# Tuning a nanobody against a DUF4189 protein

The target is a DUF4189 domain-containing protein from Hydrogenophaga: MLNSLKNWLLVVSSGLLLTACGGGSDDPTPHGAIALNATQPAALIVTNFISQETANAAAVTRCGGEGCVVVFEFSGKGSCGALATGGGSALVWGVSGGATQAEAEAGALAQCQAKGGRNCSIPSAIPGKCM

The starting nanobody, numbered sequentially rather than by an antibody scheme, is: QVKLEESGGGSVQAGGSLRLSCAASGHTSNIRVAGWFRQVPGKEREGVARIFTRSGSTWYADSVRDRFTISQDNAKNTVYLQMNSLKLEDTAIYYCTLLDKTSSGGGRFDYVWGQGTQVTVSS

Backbone model:
């Protein structure tokens, strides 16, 4: 299945390269997603996918598949997304976008706190990401 | 706002069965995941089962795998939890949840919670 998509994407990429006389102005809008497992310590952020659907699928797959869900979608060149987690109930997290990594992380922390998270922080393995 | 209504809880002897129902009303078109959590008083809520509403894929906690079955009826916007071979440790308040787009927008999804239904398993 992935090999079929790769072969199709190669044909599409060749066609796009042939029609890319306008240069970078025709670049597709990048998409990102944040997925997490609400019952196990698994989460990640993906970026730079050609569609929200493919970003969401990659986020779930790389999170570990089973039990993982997308909790944040973001898109657009220069857009950022971040995840904060807090102690207490197993479901406390915050997510946010922003124009910078710092802005997205601050928003994620604020949401985690607003939802009652204790000791909300940006996981060191999952810093905010930008596109 | 999406509103959730749980039913089907109650008391049963160990080894018995119960079926929980969760009916969703309101704007349900953005719901990605429906599921059940449970909480024993004094402990944190724990995930029990989830169903991805578009694909039908399911997830179960290890403690309930092979005993509980989650299902959906999209025409009725209803999710079910069939609980078989119930054990004393299954005693808890069971909450229906949906992962839905929040009113704040901005690409966020979060859980909407029902009020909970008590399941009590006795020996």
């Amino acid at each position: 299945m992935l090999n079929s998509l790769k072969n199709w994407l190669l044909v599409v990429s060749s066609g796009l390269l042939l029609t890319a006389c306008g240069g970078g102005s025709d670049d597709p809008t990048p998409h990102g997603a944040i997925a997490l497992n609400a019952t196990q310590p698994a989460a990640l952020i993906v970026t730079n996918f050609i569609s929200q659907e493919t970003a969401n699928a990659a986020a779930v797959t790389r999170c570990g598949g089973e039990g993982c869900v997308v909790v944040f979608e973001f898109s657009g060149k220069g857009s950022c997304g971040a995840l904060a987690t807090g102690g207490g109930s197993a479901l406390v997290w915050g997510v946010s976008g922003g124009a910078t990594q710092a802005e997205a992380e601050a928003g994620a922390l604020a949401q985690c706190q607003a939802k009652g998270g204790r000791n909300c922080s940006i996981p060191s393995a999952i810093p905010g990401k930008c596109m | 706002q999406v509103k959730l209504e749980e039913s089907g809880g109650g008391s049963v002897q160990a080894g018995g069965s119960l079926r929980l129902s969760c009916a969703a009303s309101g704007h349900t078109s953005n719901i990605r995941v429906a599921g059940w959590f449970r909480q024993v008083p004094g402990k944190e809520r724990e995930g029990v089962a989830r169903i991805f509403t578009r694909s039908g894929s399911t997830w179960y906690a290890d403690s309930v795998r092979d005993r509980f079955t989650i299902s959906q009826d999209n025409a009725k916007n209803t999710v079910y939890l069939q609980m078989n071979s119930l054990k004393l440790e299954d005693t808890a308040i069971y909450y229906c949840t949906l992962l839905d787009k929040t009113s704040s927008g901005g690409g966020r999804f979060d859980y909407v919670w029902g009020q909970g239904t008590q399941v009590t398993v006795s020996s």

All structures and mutation effects here are computed predictions, not measurements.

## 1. F109R/Y111L

In the binder's CDR3, Phe109 lies against target Val71 and Glu73, pairing backbones with Val71, while Tyr111 touches target Ala38, Leu91 and Trp93. Would one expect F109R/Y111L to bind less well than the starting design?

Yes, far weaker binding is predicted, so the start is retained. No reliable bound structure emerges. Removing two aromatic rings probably costs packing against a largely nonpolar surface.

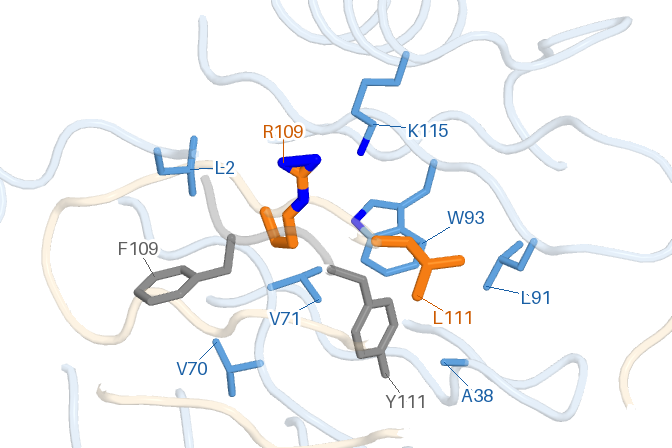
F109R/Y111L, with old side chains gray, new ones orange and target residues, including Val71, Leu91 and Trp93, blue. These views use one predicted model apiece and draw its polar contacts as dashes; the text counts only contacts that most of the models share.

## 2. G106L/R108Q

CDR3's Gly106 grazes target Phe72 and Glu73. Binder Arg108 rests on target Phe72 and Val95, hydrogen-bonding to Ser96 and the Val95 backbone. How does G106L/R108Q affect the favorability of binding?

It is predicted to go down, and neither mutation is kept. Leu106 remains peripheral, while Gln108 keeps most contacts but trades target Ser96 for Gln111. Arginine's charge or reach may matter, though the pair does not isolate it.

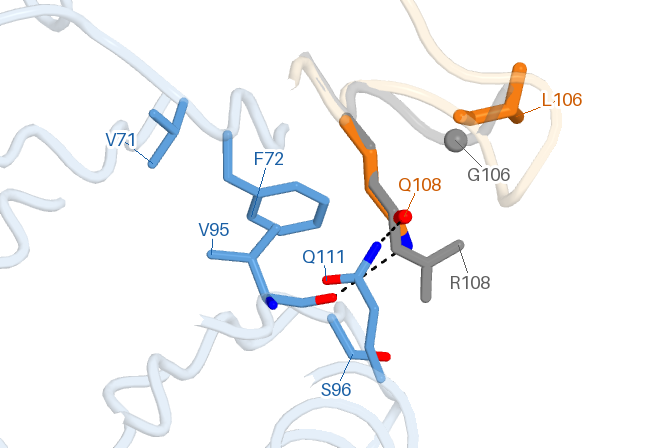
G106L/R108Q beside target Phe72, Val95, Ser96 and Gln111.

## 3. V33M/W59H

CDR1's Val33 touches target Val69, and CDR2's Trp59 covers the target loop residues Thr39, Glu66 and Gly67. Suppose someone swaps in V33M/W59H. Is that an upgrade?

No, the prediction is more of a wash, and the start stays. Met33 only brushes target Ala38, and His59 retains just Glu66, suggesting that the lost contacts are dispensable.

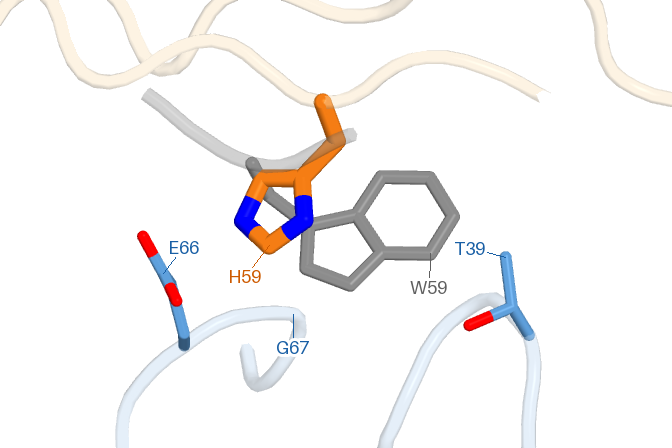
W59H beside target Thr39, Glu66 and Gly67.

## 4. V33L/W59F/S103P

Binder Val33 again starts against target Val69, and Trp59 against Thr39, Glu66 and Gly67. CDR3's Ser103 has no lasting contact. Does binding survive V33L/W59F/S103P intact?

Yes, and predicted binding improves, making this the best design so far. Phe59 keeps all three partners, Leu33 skims target Ala38, and Pro103 stays off the interface. Elsewhere, binder Arg32 and Arg50 gain hydrogen bonds to the backbones of target Val70 and Ala38, respectively, and binder Glu44 gains a salt bridge to target Arg118. A smaller ring or stiffer CDR3 may let the nanobody settle better, but no single mutation can take the credit.

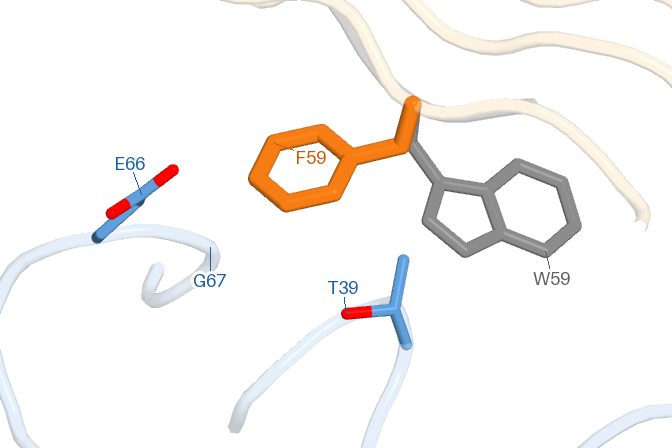
W59F beside target Thr39, Glu66 and Gly67, with the old binder laid onto the new pose.

## 5. R32E/L33M

CDR1's Arg32 touches target Val69, hydrogen-bonds to the Val70 backbone and forms a salt bridge with Glu73. Binder Leu33 skims target Ala38. Would one expect R32E/L33M to bind less well than the best design so far?

Yes, much weaker binding is expected, and the mutant is dropped. It has no dependable placement on the target. Since mutant 3 tolerates Met33, the likelier cause is repulsion between the new Glu32 and target Glu73.

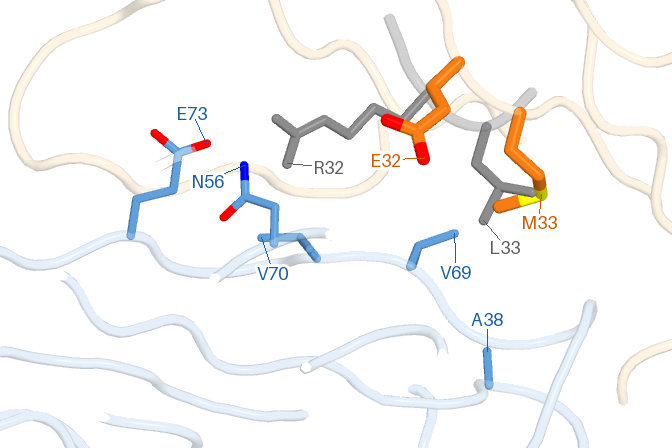
R32E/L33M beside target Ala38, Val69, Val70 and Glu73.

## 6. F52L/R108F/D110Y

CDR2's Phe52 touches target Gly67. In CDR3, Arg108 engages target Phe72, Val95 and Ser96, and Asp110 forms a salt bridge with target Lys115. What does F52L/R108F/D110Y do to the favorability of binding?

Computed favorability falls sharply, so all three are discarded. The complex is too uncertain to read, but replacing two charged residues with rings plausibly sacrifices polar bonds and crowds the interface.

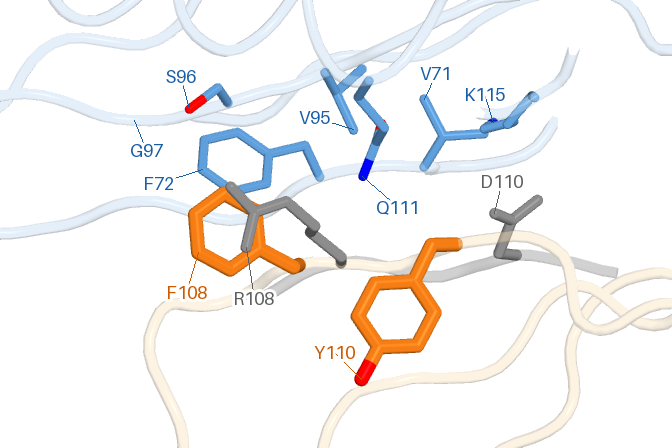
R108F/D110Y beside target Phe72, Val95, Ser96 and Lys115.

## 7. F59I/G106I/F109Q

Binder Phe59 covers target Thr39, Glu66 and Gly67. In CDR3, Gly106 grazes target Phe72 and Glu73, and Phe109 lies on target Val71 and Glu73. Would swapping in F59I/G106I/F109Q be an upgrade?

No, it is a large predicted downgrade and is set aside. No convincing complex forms in the model, perhaps because aromatic packing disappears from two patches at once.

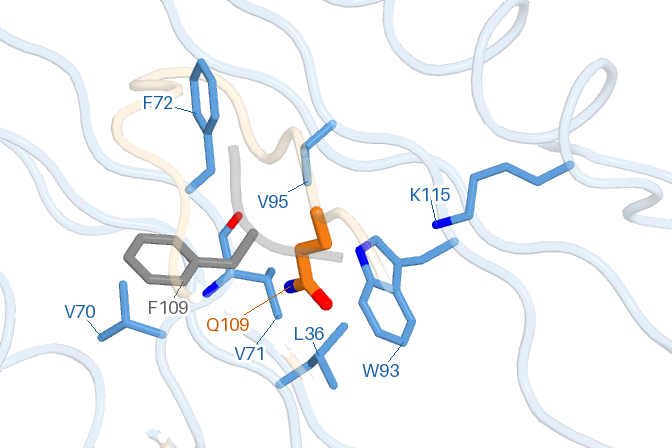
F109Q laid onto the earlier design's pose, near target Val71, Phe72 and Trp93.

## 8. F59R/D110E

Binder Phe59 sits on target Thr39, Glu66 and Gly67, while binder Asp110 pairs with target Lys115. Does binding survive F59R/D110E intact?

No, modelled binding weakens greatly, and neither is kept. The nanobody's position becomes uncertain. Glutamate preserves the charge but may be too long, and arginine may replace a flat ring poorly despite the nearby target Glu66.

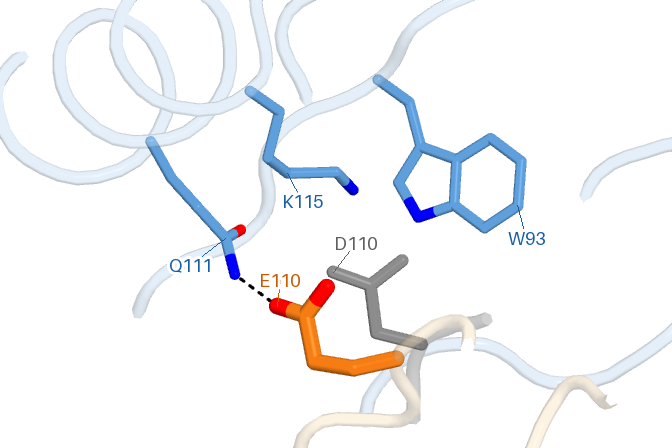
D110E beside target Trp93, Gln111 and Lys115.

## 9. G107L/D110W/Y111L

In CDR3, Gly107 pairs backbones with target Glu73, Asp110 bridges to target Lys115, and Tyr111 leans on target Trp93. Would G107L/D110W/Y111L be expected to bind less well than the best design so far?

Yes, far weaker binding is predicted, and none of the three is kept. There is no trustworthy structure to inspect. The salt bridge and ring contact are presumably lost, and leucine may not fit where glycine allows a close backbone approach.

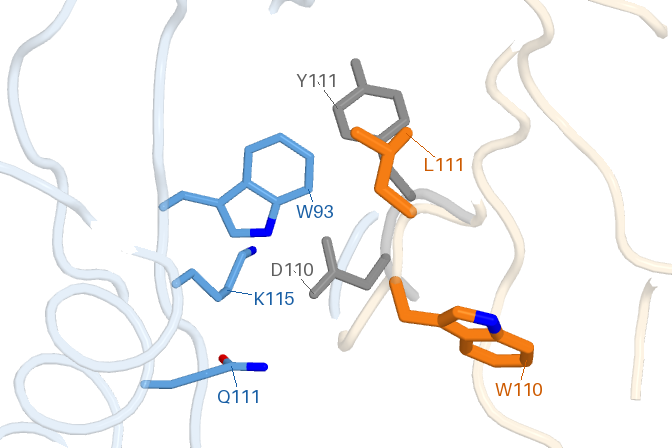
D110W/Y111L laid onto the earlier design's pose, near target Trp93, Gln111 and Lys115.

## 10. F52I/D100A

Binder Phe52 touches target Gly67, while CDR3's Asp100 has no regular partner on the target. How does the favorability of binding respond to F52I/D100A?

It is predicted to go up, and both mutations carry forward. Ile52 reaches target Val69 as well as Gly67, and binder Leu33 now meets Val69 too. A branched aliphatic side chain may suit this nonpolar spot, although removing Asp100's charge could also contribute.

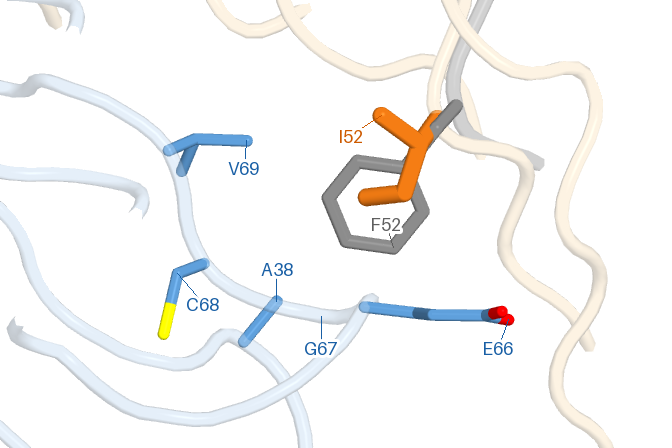
F52I beside target Ala38, Gly67 and Val69.

## 11. F59H/D110R

Binder Phe59 still covers target Thr39, Glu66 and Gly67, and binder Asp110 still pairs with target Lys115. Suppose F59H/D110R goes in. Is binding upgraded?

No, a steep downgrade is predicted, and the pair is dropped. No clear binding mode remains. Mutant 3 tolerates His59, so suspicion falls on Arg110, which would face the like charge of target Lys115.

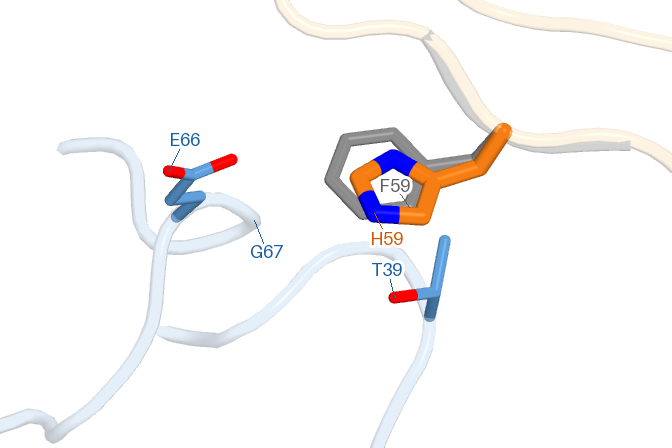
F59H laid onto the earlier design's pose, near target Thr39, Glu66 and Gly67.

## 12. R32D/I52G

Binder Arg32 engages target Val69, Val70 and Glu73, while binder Ile52 rests on target Gly67 and Val69. Does binding come through R32D/I52G intact?

No, predicted binding weakens severely, and neither is retained. The model cannot place this mutant reliably. As in mutant 5, an acid at binder position 32 probably repels target Glu73, and Gly52 has no side chain to pack.

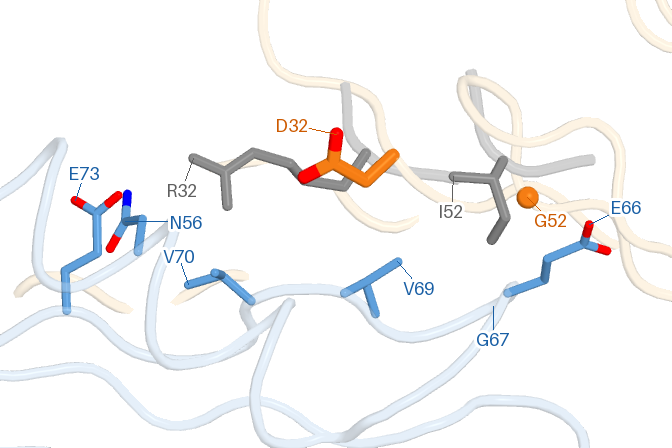
R32D/I52G beside target Gly67, Val69, Val70 and Glu73.

## 13. T102V/G106L

In CDR3, Thr102 makes no persistent contact, and Gly106 only grazes target Phe72 and Glu73. Would one expect T102V/G106L to bind less well than the best design so far?

No, better binding is expected, and both are adopted. Neither new residue gains a contact. Binder Arg32 adds packing against target Val70, while binder Arg108 loses its hydrogen bonds to target Val95 and Ser96, so the contacts do not clearly explain the gain. Leu106 also appears in mutant 2, which points to R108Q as the likelier problem there.

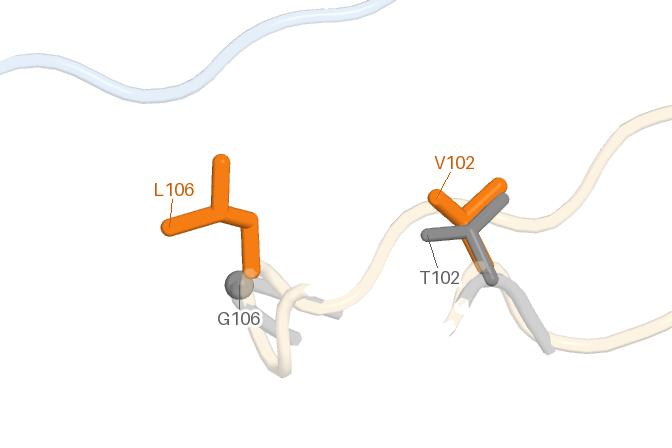
T102V/G106L, with no target residue close enough to draw.

## 14. S57T/F59D/F109L

In CDR2, Ser57 hydrogen-bonds to target Glu66, and Phe59 covers target Thr39, Glu66 and Gly67. Binder Phe109 lies along target Val71 and Glu73. Would S57T/F59D/F109L be an upgrade?

No, it is a major computed downgrade and is discarded. No credible arrangement emerges. Asp59 may repel target Glu66, and Leu109 may fill less space than the ring it replaces.

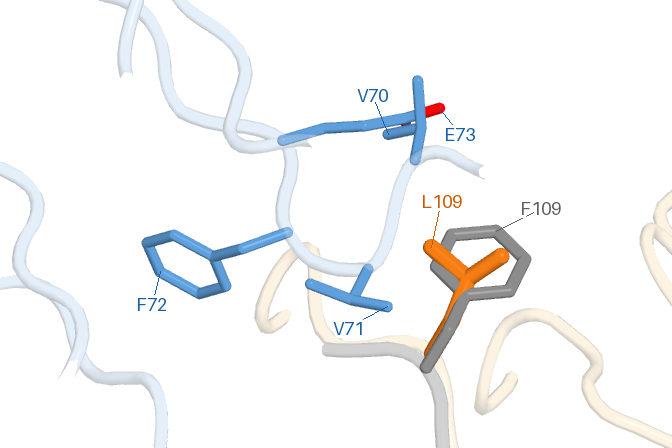
F109L beside target Val70, Val71, Phe72 and Glu73.

## 15. T28I/I31V

Neither Thr28 nor Ile31, both in CDR1, touches the target consistently. How does T28I/I31V affect the favorability of binding?

It is essentially unaffected in the prediction, and the pair is not kept. Both new residues remain off the interface, which probably explains the result. Binder Arg32 shifts its packing from target Val70 to Val69, and binder Glu44 gains a hydrogen bond to the target's Ser89 backbone.

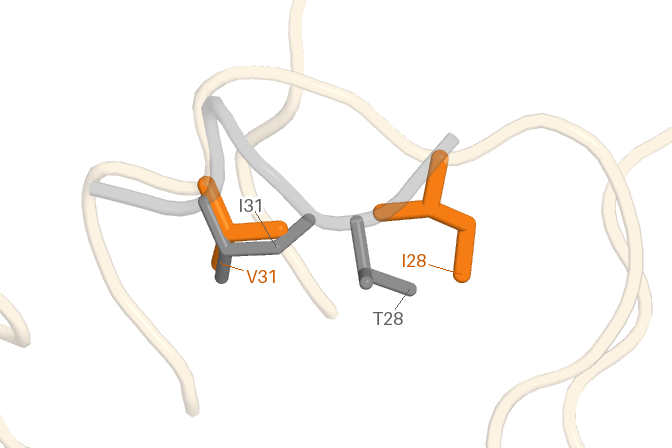
T28I/I31V, with no target residue near enough to show.

## 16. L106I/D110P

Binder Leu106 brushes target Phe72 and Glu73, and binder Asp110 holds its salt bridge to target Lys115. Does binding survive L106I/D110P intact?

No, it is predicted to weaken drastically, and both are rejected. The bound structure is unresolved. Proline removes the charge and may distort CDR3, though Ile106, also present in mutant 7, could share the blame.

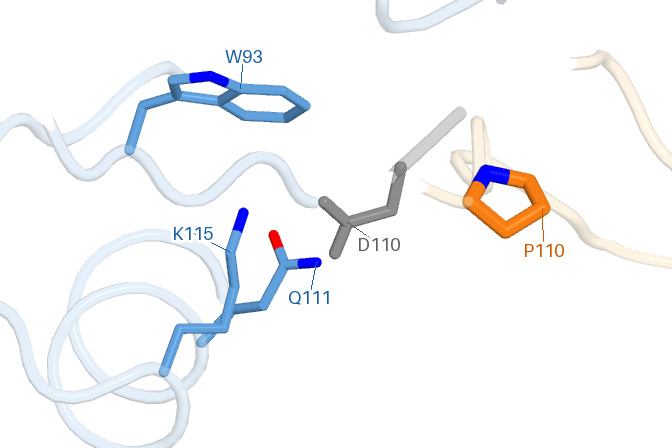
D110P laid onto the earlier design's pose, near target Trp93, Gln111 and Lys115.

## What this target wants from a binder

Mutant 13 is the best overall, with far better predicted binding than the start. It carries V33L/F52I/W59F/D100A/T102V/S103P/G106L: QVKLEESGGGSVQAGGSLRLSCAASGHTSNIRLAGWFRQVPGKEREGVARIITRSGSTFYADSVRDRFTISQDNAKNTVYLQMNSLKLEDTAIYYCTLLAKVPSGLGRFDYVWGQGTQVTVSS

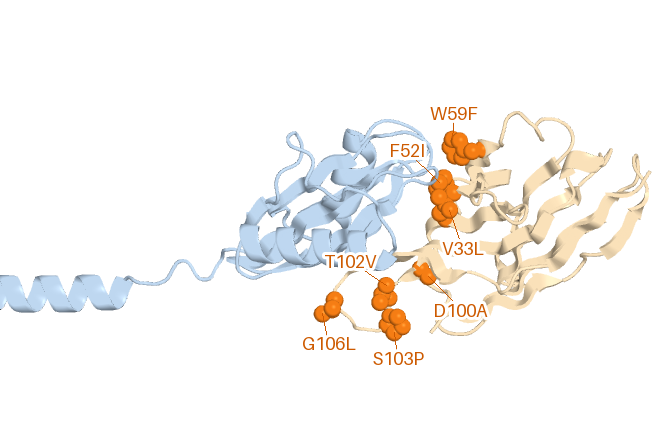
The final complex, with the target pale blue, the binder pale orange and side chains that differ from the start as orange spheres.

The predictions favor keeping binder positions 107 to 111 unchanged. Gly107 and Phe109 pair backbones with the target strand at Glu73 and Val71. Arg108 lies across target Phe72 and Val95, Asp110 offers a short acid to target Lys115, and the rings of Phe109 and Tyr111 meet target Val71 and Trp93.

Elsewhere on the binder, they favor a positive Arg32 opposite target Glu73, an aliphatic Ile52 against target Gly67 and Val69, and an aromatic Phe59 over target Thr39, Glu66 and Gly67. Nonpolar residues at the peripheral binder positions 33, 100, 102, 103 and 106 accompany the gains, although none is tested alone.

The predictions disfavor mutants that put an acid at binder position 32, replace Asp110, or remove the ring at 59, 109 or 111. Because these mutations always come with others, each warning is an inference from a recurring pattern.